The target is the endoribonuclease YbeY from Pseudomonadota.

Target sequence: MTGDQADDDDSPVVIVEDHHGLFAEIVIADHRWLDLLDGDFRARLAAAFRACLNKAGIEAAEWTILLSDDASVAELNMAHRGKNGATNVLSFPDDDDDDFLGDIALAWGVMEGEAAGLSISMTDHALHLMVHGVLHLLGHDHQDDAEATTMEQLEISILGSVGVADPYDEARE

Starting minibinder sequence: QIEEIIKILFILFKNGDRKEAFKILREMFKEARDGGNGSLARDVLIIKIMLRILKKKKKKKKKR

The predicted pose of the binder on its target:
């Protein structure tokens, strides 16, 4: 337990909020995420989160985002779903608290590999994954194909409102 | 300290005080955040996530 990596101690919790209140507390557990969390990204993320809540008809809600490495997310994925390896994003809804939606965890290496494979920016892909995770916390189901398609349409709309081009089509070139 | 916190939260969880356990974790997280202790904030968040996972598995592990 002692002698932990200094990245946690070097990285304060990042607040994402607007004039209506706090949205998210971002815990940076892998320093590679720091370069993405500049002021422009945080402003775009806050606007995207407001759009998520507007589409859900919710004035205010809070959640936490863990920005981590693949090994840490792999542990969560094994515990959560019984599967080996990391995945891009895990969402952990809280159904006991009306004001706190839950927690989200993202894996740097998976996200990086996906962005490279799709030929899209790390910034735009990270925005997409965070919106995706929040929509899960807001109760959007993705267990059937129709709901998954509807959720993707919401993501494209929300991301478009903050200047993210559709990452599925244009980044391939 | 993490192990001690986990033991306390596990006791609360078994006693049916799950909402209280998550409330305590939220307050601990905020204190760590406000005190500039990013390492503690991370550990508290991971504990909260793991406890959420255990909540789901409790329904599956009723044979214990």
């Amino acid at each position: 337990m002692t002698g932990d990596q200094a990245d946690d101690d070097d990285s304060p919790v990042v607040i994402v909020e607007d004039h209506h209140g706090l949205f998210a507390e971002i815990v940076i557990a892998d320093h590679r995420w720091l370069d993405l969390l500049d002021g422009d990204f945080r402003a775009r993320l806050a606007a995207a989160f407001r759009a998520c809540l507007n589409k859900a008809g919710i004035e205010a809600a809070e959640w936490t985002i863990l920005l981590s490495d693949d090994a840490s997310v792999a542990e969560l994925n094994m515990a959560h779903r019984g599967k080996n390896g990391a995945t891009n994003v895990l969402s952990f809804p809280d159904d006991d608290d009306d004001d706190f939606l839950g927690d989200i965890a993202l894996a740097w290496g998976v996200m990086e590999g996906e962005a490279a494979g799709l030929s899209i920016s790390m910034t735009d892909h990270a925005l997409h994954l965070m919106v995706h995770g929040v929509l899960h916390l807001l109760g959007h189901d993705h267990q059937d194909d129709a709901e998954a398609t509807t959720m993707e349409q919401l993501e494209i709309s929300i991301l478009g409102s903050v200047g993210v081009a559709d990452p599925y089509d244009e980044a391939r070139e | 300290q993490i192990e001690e916190i986990i033991k306390i939260l596990f006791i609360l969880f078994k006693n049916g005080d799950r909402k209280e356990a998550f409330k305590i974790l939220r307050e601990m997280f905020k204190e760590a955040r406000d005190g500039g202790n990013g390492s503690l904030a991370r550990d508290v968040l991971i504990i909260k996530i793991m406890l959420r996972i255990l909540k789901k598995k409790k329904k599956k592990k009723k044979k214990r």

Every structure here is predicted, and every verdict on binding is computed from those structures rather than measured.

The first design makes three mutations in the binder's third helix, K48F, R52H and K55I, and predicted affinity decreases relative to the starting sequence, our current lead. All three original residues form salt bridges with the target: Lys48 with Asp103, Arg52 with Asp94 and Asp103, and Lys55 with Asp96. Now phenylalanine rests against the target's Phe100 and Asp103, histidine only grazes the surface, and isoleucine finds no lasting partner. Removing so much positive charge beside an acidic patch probably hurts, though we can't single out one mutation.

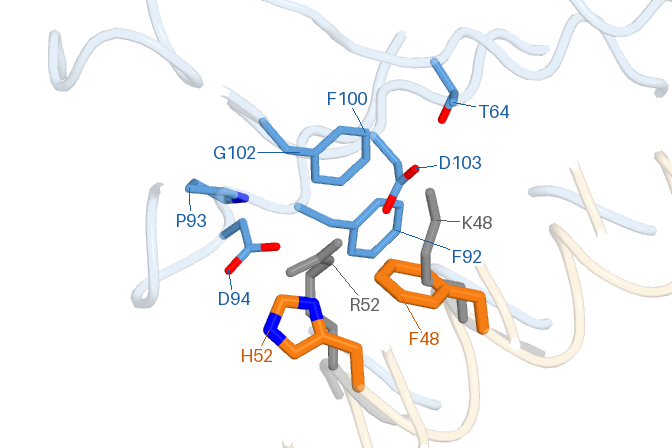
R52H and K48F beside the target's Phe92, Asp94, Phe100 and Asp103, with old side chains in gray, new ones in orange and target residues in blue. These views use one predicted model apiece and draw its polar contacts as dashes; the text counts only contacts that most of the models share.

Next come R42Y, I49R and M50W, on the same helix, and computed binding goes down sharply. The complex can no longer be modelled with confidence, so we have only the old contacts to go on. Arg42 paired with the target's Asp8, Ile49 lay against its Leu76, Phe92 and Asp103, and Met50 touched its Ala79. A charge on that largely hydrophobic patch is a plausible problem, but so are the two bulky rings.

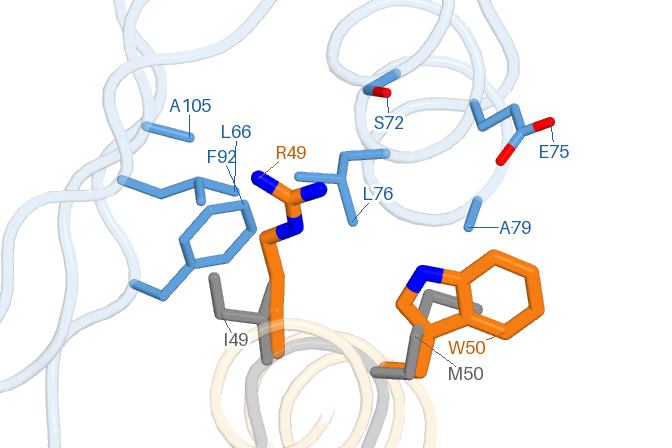
I49R and M50W, laid onto the earlier pose, near the target's Leu76, Ala79 and Phe92.

With I49A alone, predicted binding is reduced. Alanine still touches the target's Leu76 and Phe92 but no longer reaches Asp103, and the binder's Phe29, Arg42 and Leu45 also lose some packing. This site seems to need more hydrophobic bulk than a methyl group provides.

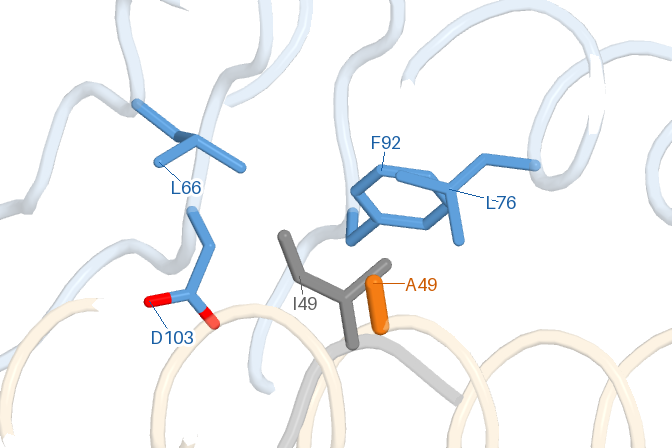
I49A among the target's Leu66, Leu76, Phe92 and Asp103.

Moving to the binder's first helix, I2T leaves predicted affinity essentially unchanged. Neither side chain makes lasting contact with the target, which probably explains why a more polar residue is tolerated. We keep the current lead.

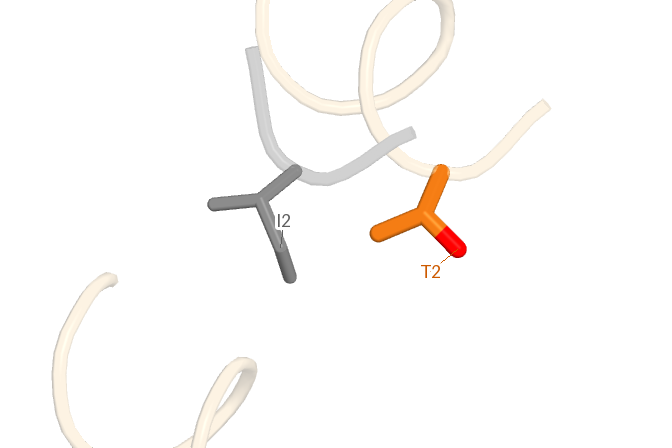
I2T, with the old binder laid onto the new pose and no target residue close enough to draw.

In the second helix, R26W ranks about level with the current lead and isn't kept. Arginine formed a salt bridge with the target's Glu62 and leaned on Phe100. Tryptophan spreads across the target's Glu25, Glu62, Thr64 and Phe100, so broader packing may make up for the lost charge pair.

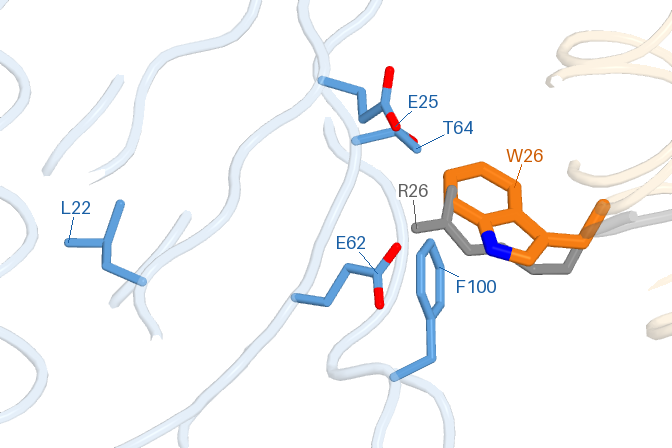
R26W beside the target's Glu25, Glu62, Thr64 and Phe100.

Now we reverse a charge in the third helix with K56D, and computed binding hardly moves. Lysine lay against the target's His80, while aspartate has no steady partner. That contact appears dispensable, and the current lead stands.

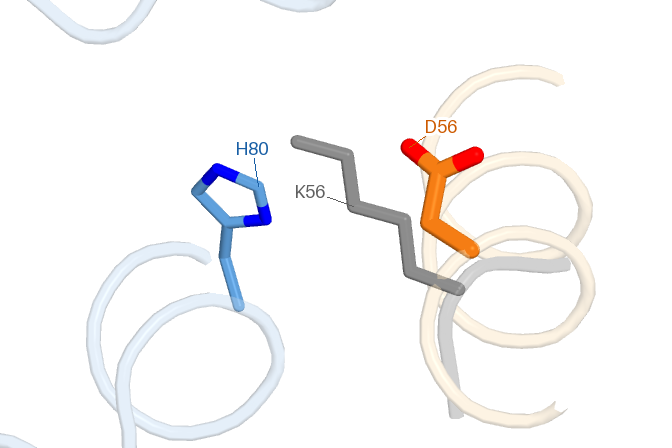
K56D near the target's His80.

The combination of R26K, G38S and M50I is predicted to diminish binding. Lys26 keeps the salt bridge to the target's Glu62 but gives up the packing on Phe100. Ser38 settles against the target's Pro12, where glycine only brushed Ser11, and Ile50 exchanges methionine's contact with Ala79 for a glancing one with Leu76. Lost packing at binder position 26 or 50 could be responsible, as could replacing the flexible glycine.

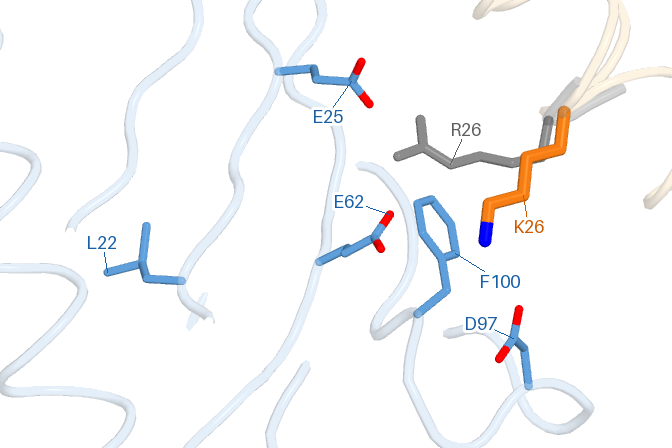
R26K near the target's Glu62, Asp97 and Phe100.

When S39I, R52Q and I53M go in together, predicted affinity decreases steeply. The binder shifts on the target. Gln52 offers a hydrogen bond to the target's Asp94 in place of arginine's salt bridges and its packing on Phe92. Met53 keeps isoleucine's partners, the target's Ala79, His80 and Phe92, while Ile39 loses serine's faint contact with Asp8 and Asp9. Position 52 shows the clearest loss, but it may not be the whole cause.

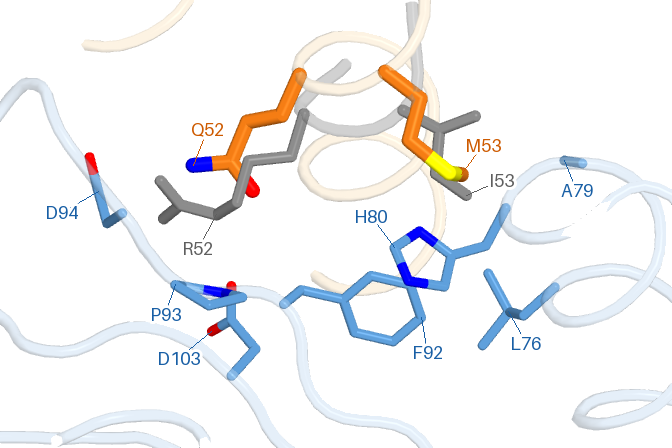
R52Q and I53M beside the target's Ala79, His80, Phe92, Asp94 and Asp103.

What about R52L by itself? It ranks lower than the current lead. Leucine preserves the packing on the target's Phe92 but cannot form salt bridges with Asp94 and Asp103. In this sequence, hydrophobic contact apparently doesn't cover the loss of those charge pairs.

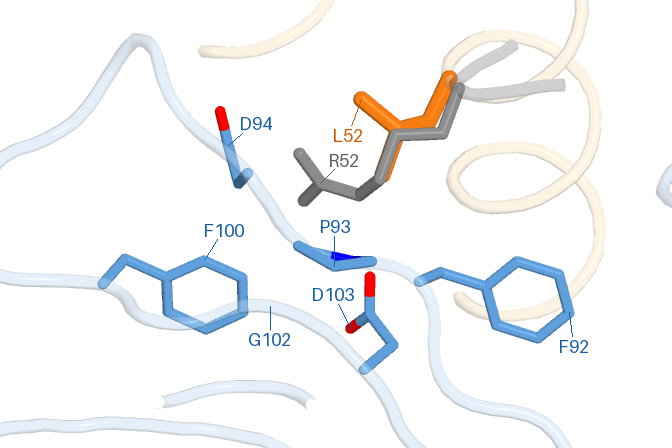
R52L near the target's Phe92, Asp94 and Asp103.

Back in the second helix, R33N reduces predicted binding. Arginine packed on the target's Val13 and Glu25 and formed a salt bridge with the glutamate. Asparagine still touches Val13 and hydrogen-bonds to Glu25, but a short, neutral amide seems to be a poorer substitute here.

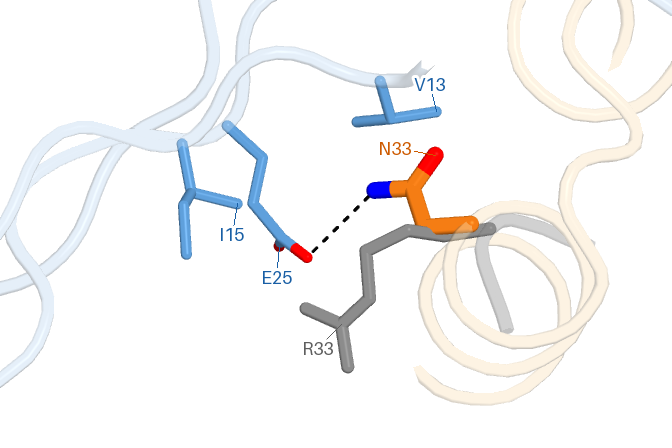
R33N beside the target's Val13, Ile15 and Glu25.

Putting together K19R, R33M and I49R gives a design that ranks far lower, with no reliable placement on the target. Lys19 had only skimmed the target's Asp96, whereas Arg33 paired with Glu25 and Ile49 covered Leu76 and Phe92. Both designs carrying I49R have lost a trustworthy binding pose, which makes that charge a suspect, although it hasn't been tested alone.

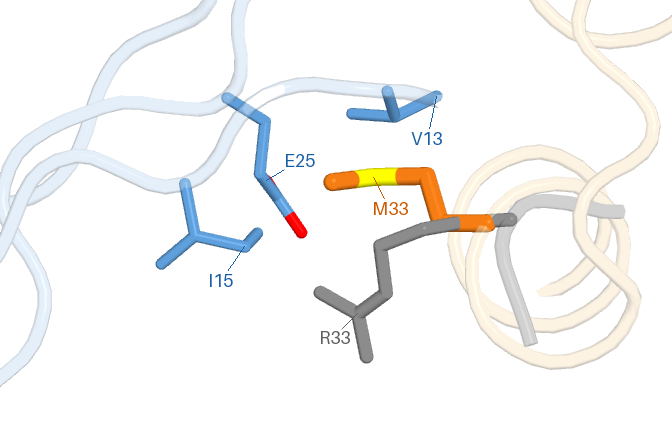
R33M, laid onto the earlier pose, near the target's Val13, Ile15 and Glu25.

The single mutation L45R, in the third helix, sends computed binding far down. Again, no dependable complex emerges. Leucine sat on the target's strands, against Val27, Thr64, Leu66 and Asp103. A long, charged side chain probably cannot be accommodated on this mostly nonpolar surface, even with an aspartate nearby.

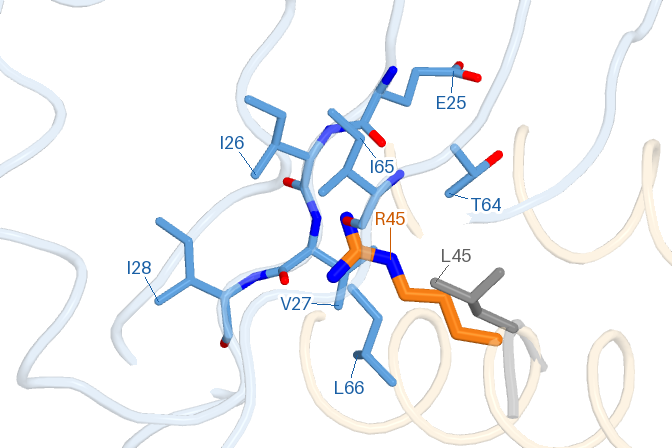
L45R, laid onto the earlier pose, near the target's Val27, Thr64 and Leu66.

One helical turn along, K48R is predicted to boost binding. Arginine keeps lysine's salt bridge with the target's Asp103, and it adds a hydrogen bond to Thr64 and packing on Phe100. Its broad, flat guanidinium group has more hydrogen-bond donors than lysine's amine, which likely lets it serve several neighbors at once. The binder's Arg26 and Lys30 also gain salt bridges, to the target's Asp99 and Glu62 respectively. This becomes the current lead, and Arg48 is carried forward.

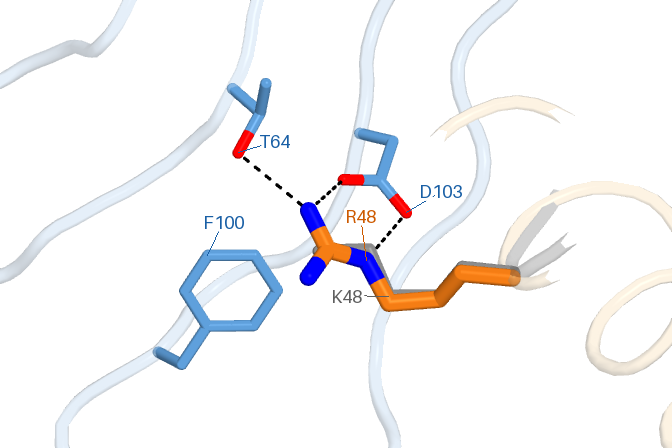
K48R among the target's Thr64, Phe100 and Asp103.

Adding K57H, farther along that helix, leaves predicted binding about the same. Both lysine and histidine hydrogen-bond to the backbone of the target's Ala79, so the hydrogen bond may matter more than which residue supplies it. We stay with lysine.

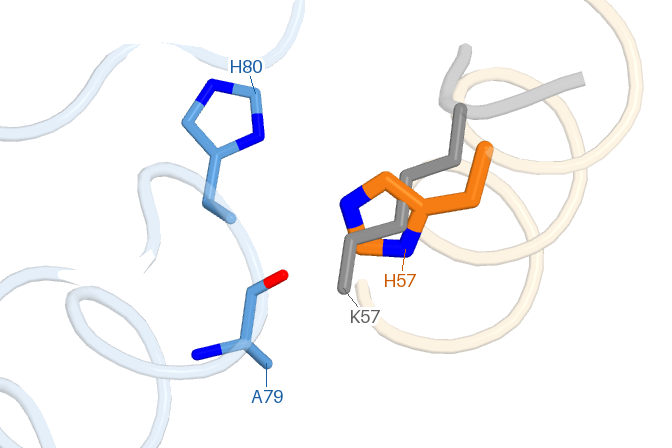
K57H beside the target's Ala79 and His80.

The next design combines E31D, R33V and R52L, and predicted affinity increases. Position 31 makes no lasting target contact before or after. Val33 keeps the packing on the target's Val13 but drops the salt bridge to Glu25. Leu52 packs on the target's Phe92 and Asp94, again without arginine's salt bridges. Meanwhile, the binder's Lys55 switches a salt bridge from the target's Asp95 to Asp94, and its Arg42 gains a hydrogen bond to Ser11.

Remember that R52L alone ranked lower in the starting sequence. Perhaps Arg48 and Lys55 now satisfy those aspartates well enough, or perhaps the accompanying mutations outweigh a cost at position 52. We can't separate these possibilities, and all three mutations pass into the new current lead.

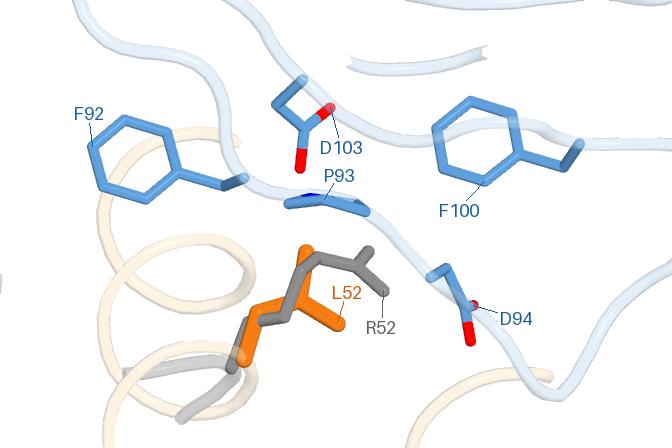
R52L beside the target's Phe92, Asp94, Phe100 and Asp103.

From there, K30R, I53F and K55R bring a large decrease in predicted affinity. Arg30 keeps a salt bridge to the target's Glu62 but loses Glu25, while Arg55 preserves lysine's pairing with Asp94 and Asp96. Phe53 touches the target's Ala79 and His80 but no longer Phe92, and the binder's Lys57 loses its hydrogen bond to the Ala79 backbone. The ring may be too bulky for this spot, though the change at position 30 could contribute too. The current lead stays.

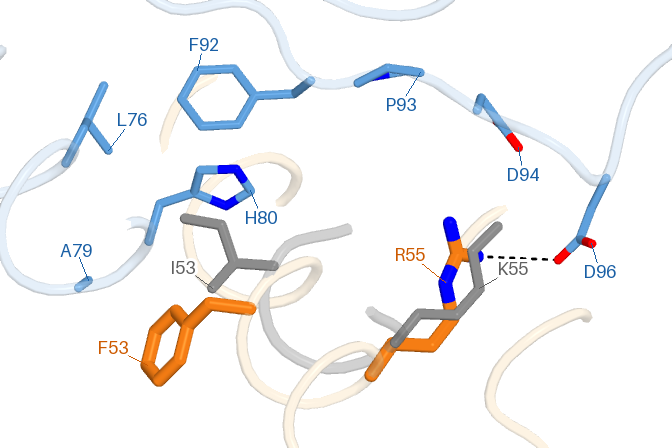
I53F and K55R near the target's Ala79, His80, Phe92, Asp94 and Asp96.

With K19R, M50I and I53L, computed binding goes down. Position 19 still only skims the target's Asp96, and Leu53 keeps Ala79, His80 and Phe92 as partners. The visible loss is at Ile50, which leaves the target's Ala79 and just grazes Leu76. Both designs with M50I rank lower, hinting that methionine's reach is useful, but each carries other mutations.

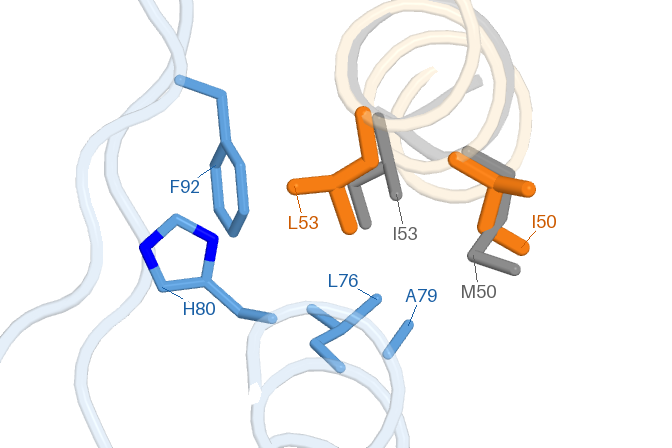
I53L and M50I near the target's Leu76, Ala79, His80 and Phe92.

At the binder's C-terminus, R64Q makes no real difference to predicted binding. Neither residue engages the target steadily, so this charge appears to contribute little, and the mutation isn't adopted.

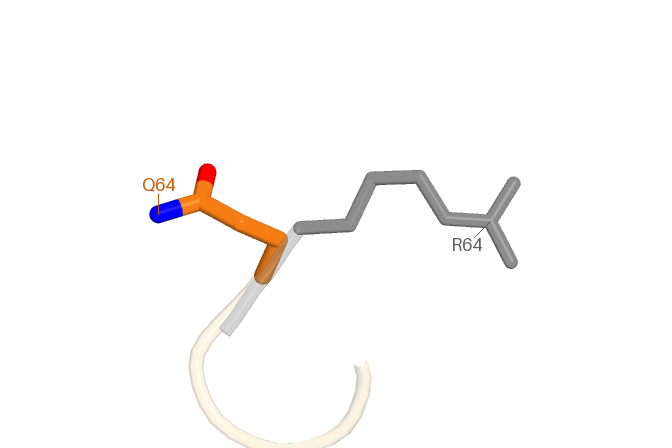
R64Q, with no target residue close enough to draw.

For K59N, late in the third helix, predicted affinity holds about steady. Lysine only brushed the target's Asp95 and Asp96, and asparagine has no lasting contact, so there seems to have been little to lose. The current lead remains.

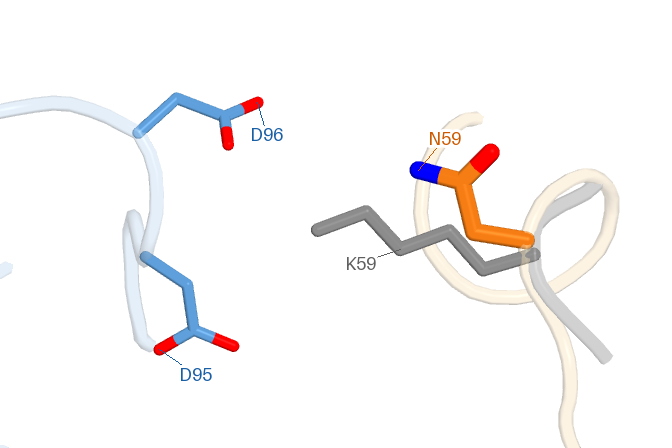
K59N near the target's Asp95 and Asp96.

That leaves the design carrying E31D, R33V, K48R and R52L as the best overall. It ranks higher than the start, and its interface is predicted with confidence.

Final sequence: QIEEIIKILFILFKNGDRKEAFKILREMFKDAVDGGNGSLARDVLIIRIMLLILKKKKKKKKKR

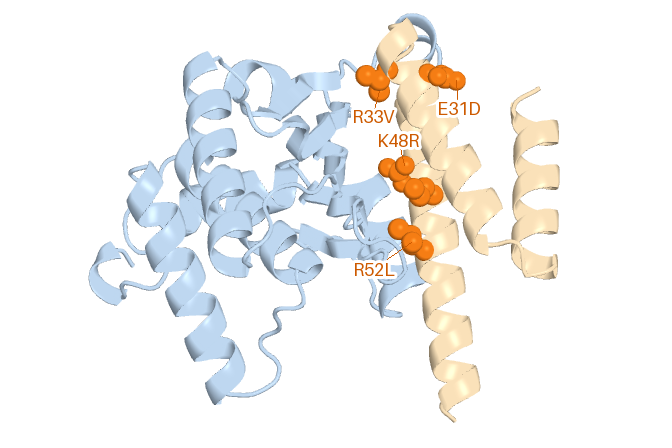
The whole final complex, with the target in pale blue, the binder in pale orange and side chains that differ from the start as orange spheres.

So what does this target want? The predictions favor a hydrophobic center, supplied by the binder's second and third helices. Leu45 covers the target's Val27 and Leu66, Ile49 covers its Leu76 and Phe92, and Ile53 meets its Ala79, His80 and Phe92. The binder's Met50 and Phe29 extend that surface, onto the target's Ala79 and Val27 respectively, although neither was tested alone.

Around that center, the predictions favor positive side chains facing the target's acids. The clearest case is the binder's Arg48, which engages the target's Asp103, Thr64 and Phe100 together. The best design also pairs its Lys55 with Asp94 and Asp96, its Lys30 with Glu25 and Glu62, and its Arg26 with Glu62 and Asp97, while its Arg42 hydrogen-bonds to Ser11. Binder positions 33 and 52 can be hydrophobic, but the support for that comes only from a combination that includes Asp31 and Arg48.

The predictions argue against arginine at binder position 45, alanine at 49 and asparagine at 33. Less certainly, they disfavor arginine at 49, isoleucine at 50, phenylalanine at 53, and stripping several positive charges from the rim at once. The substitutions tried singly at binder positions 2, 26, 56, 57, 59 and 64 leave predicted binding about where it was.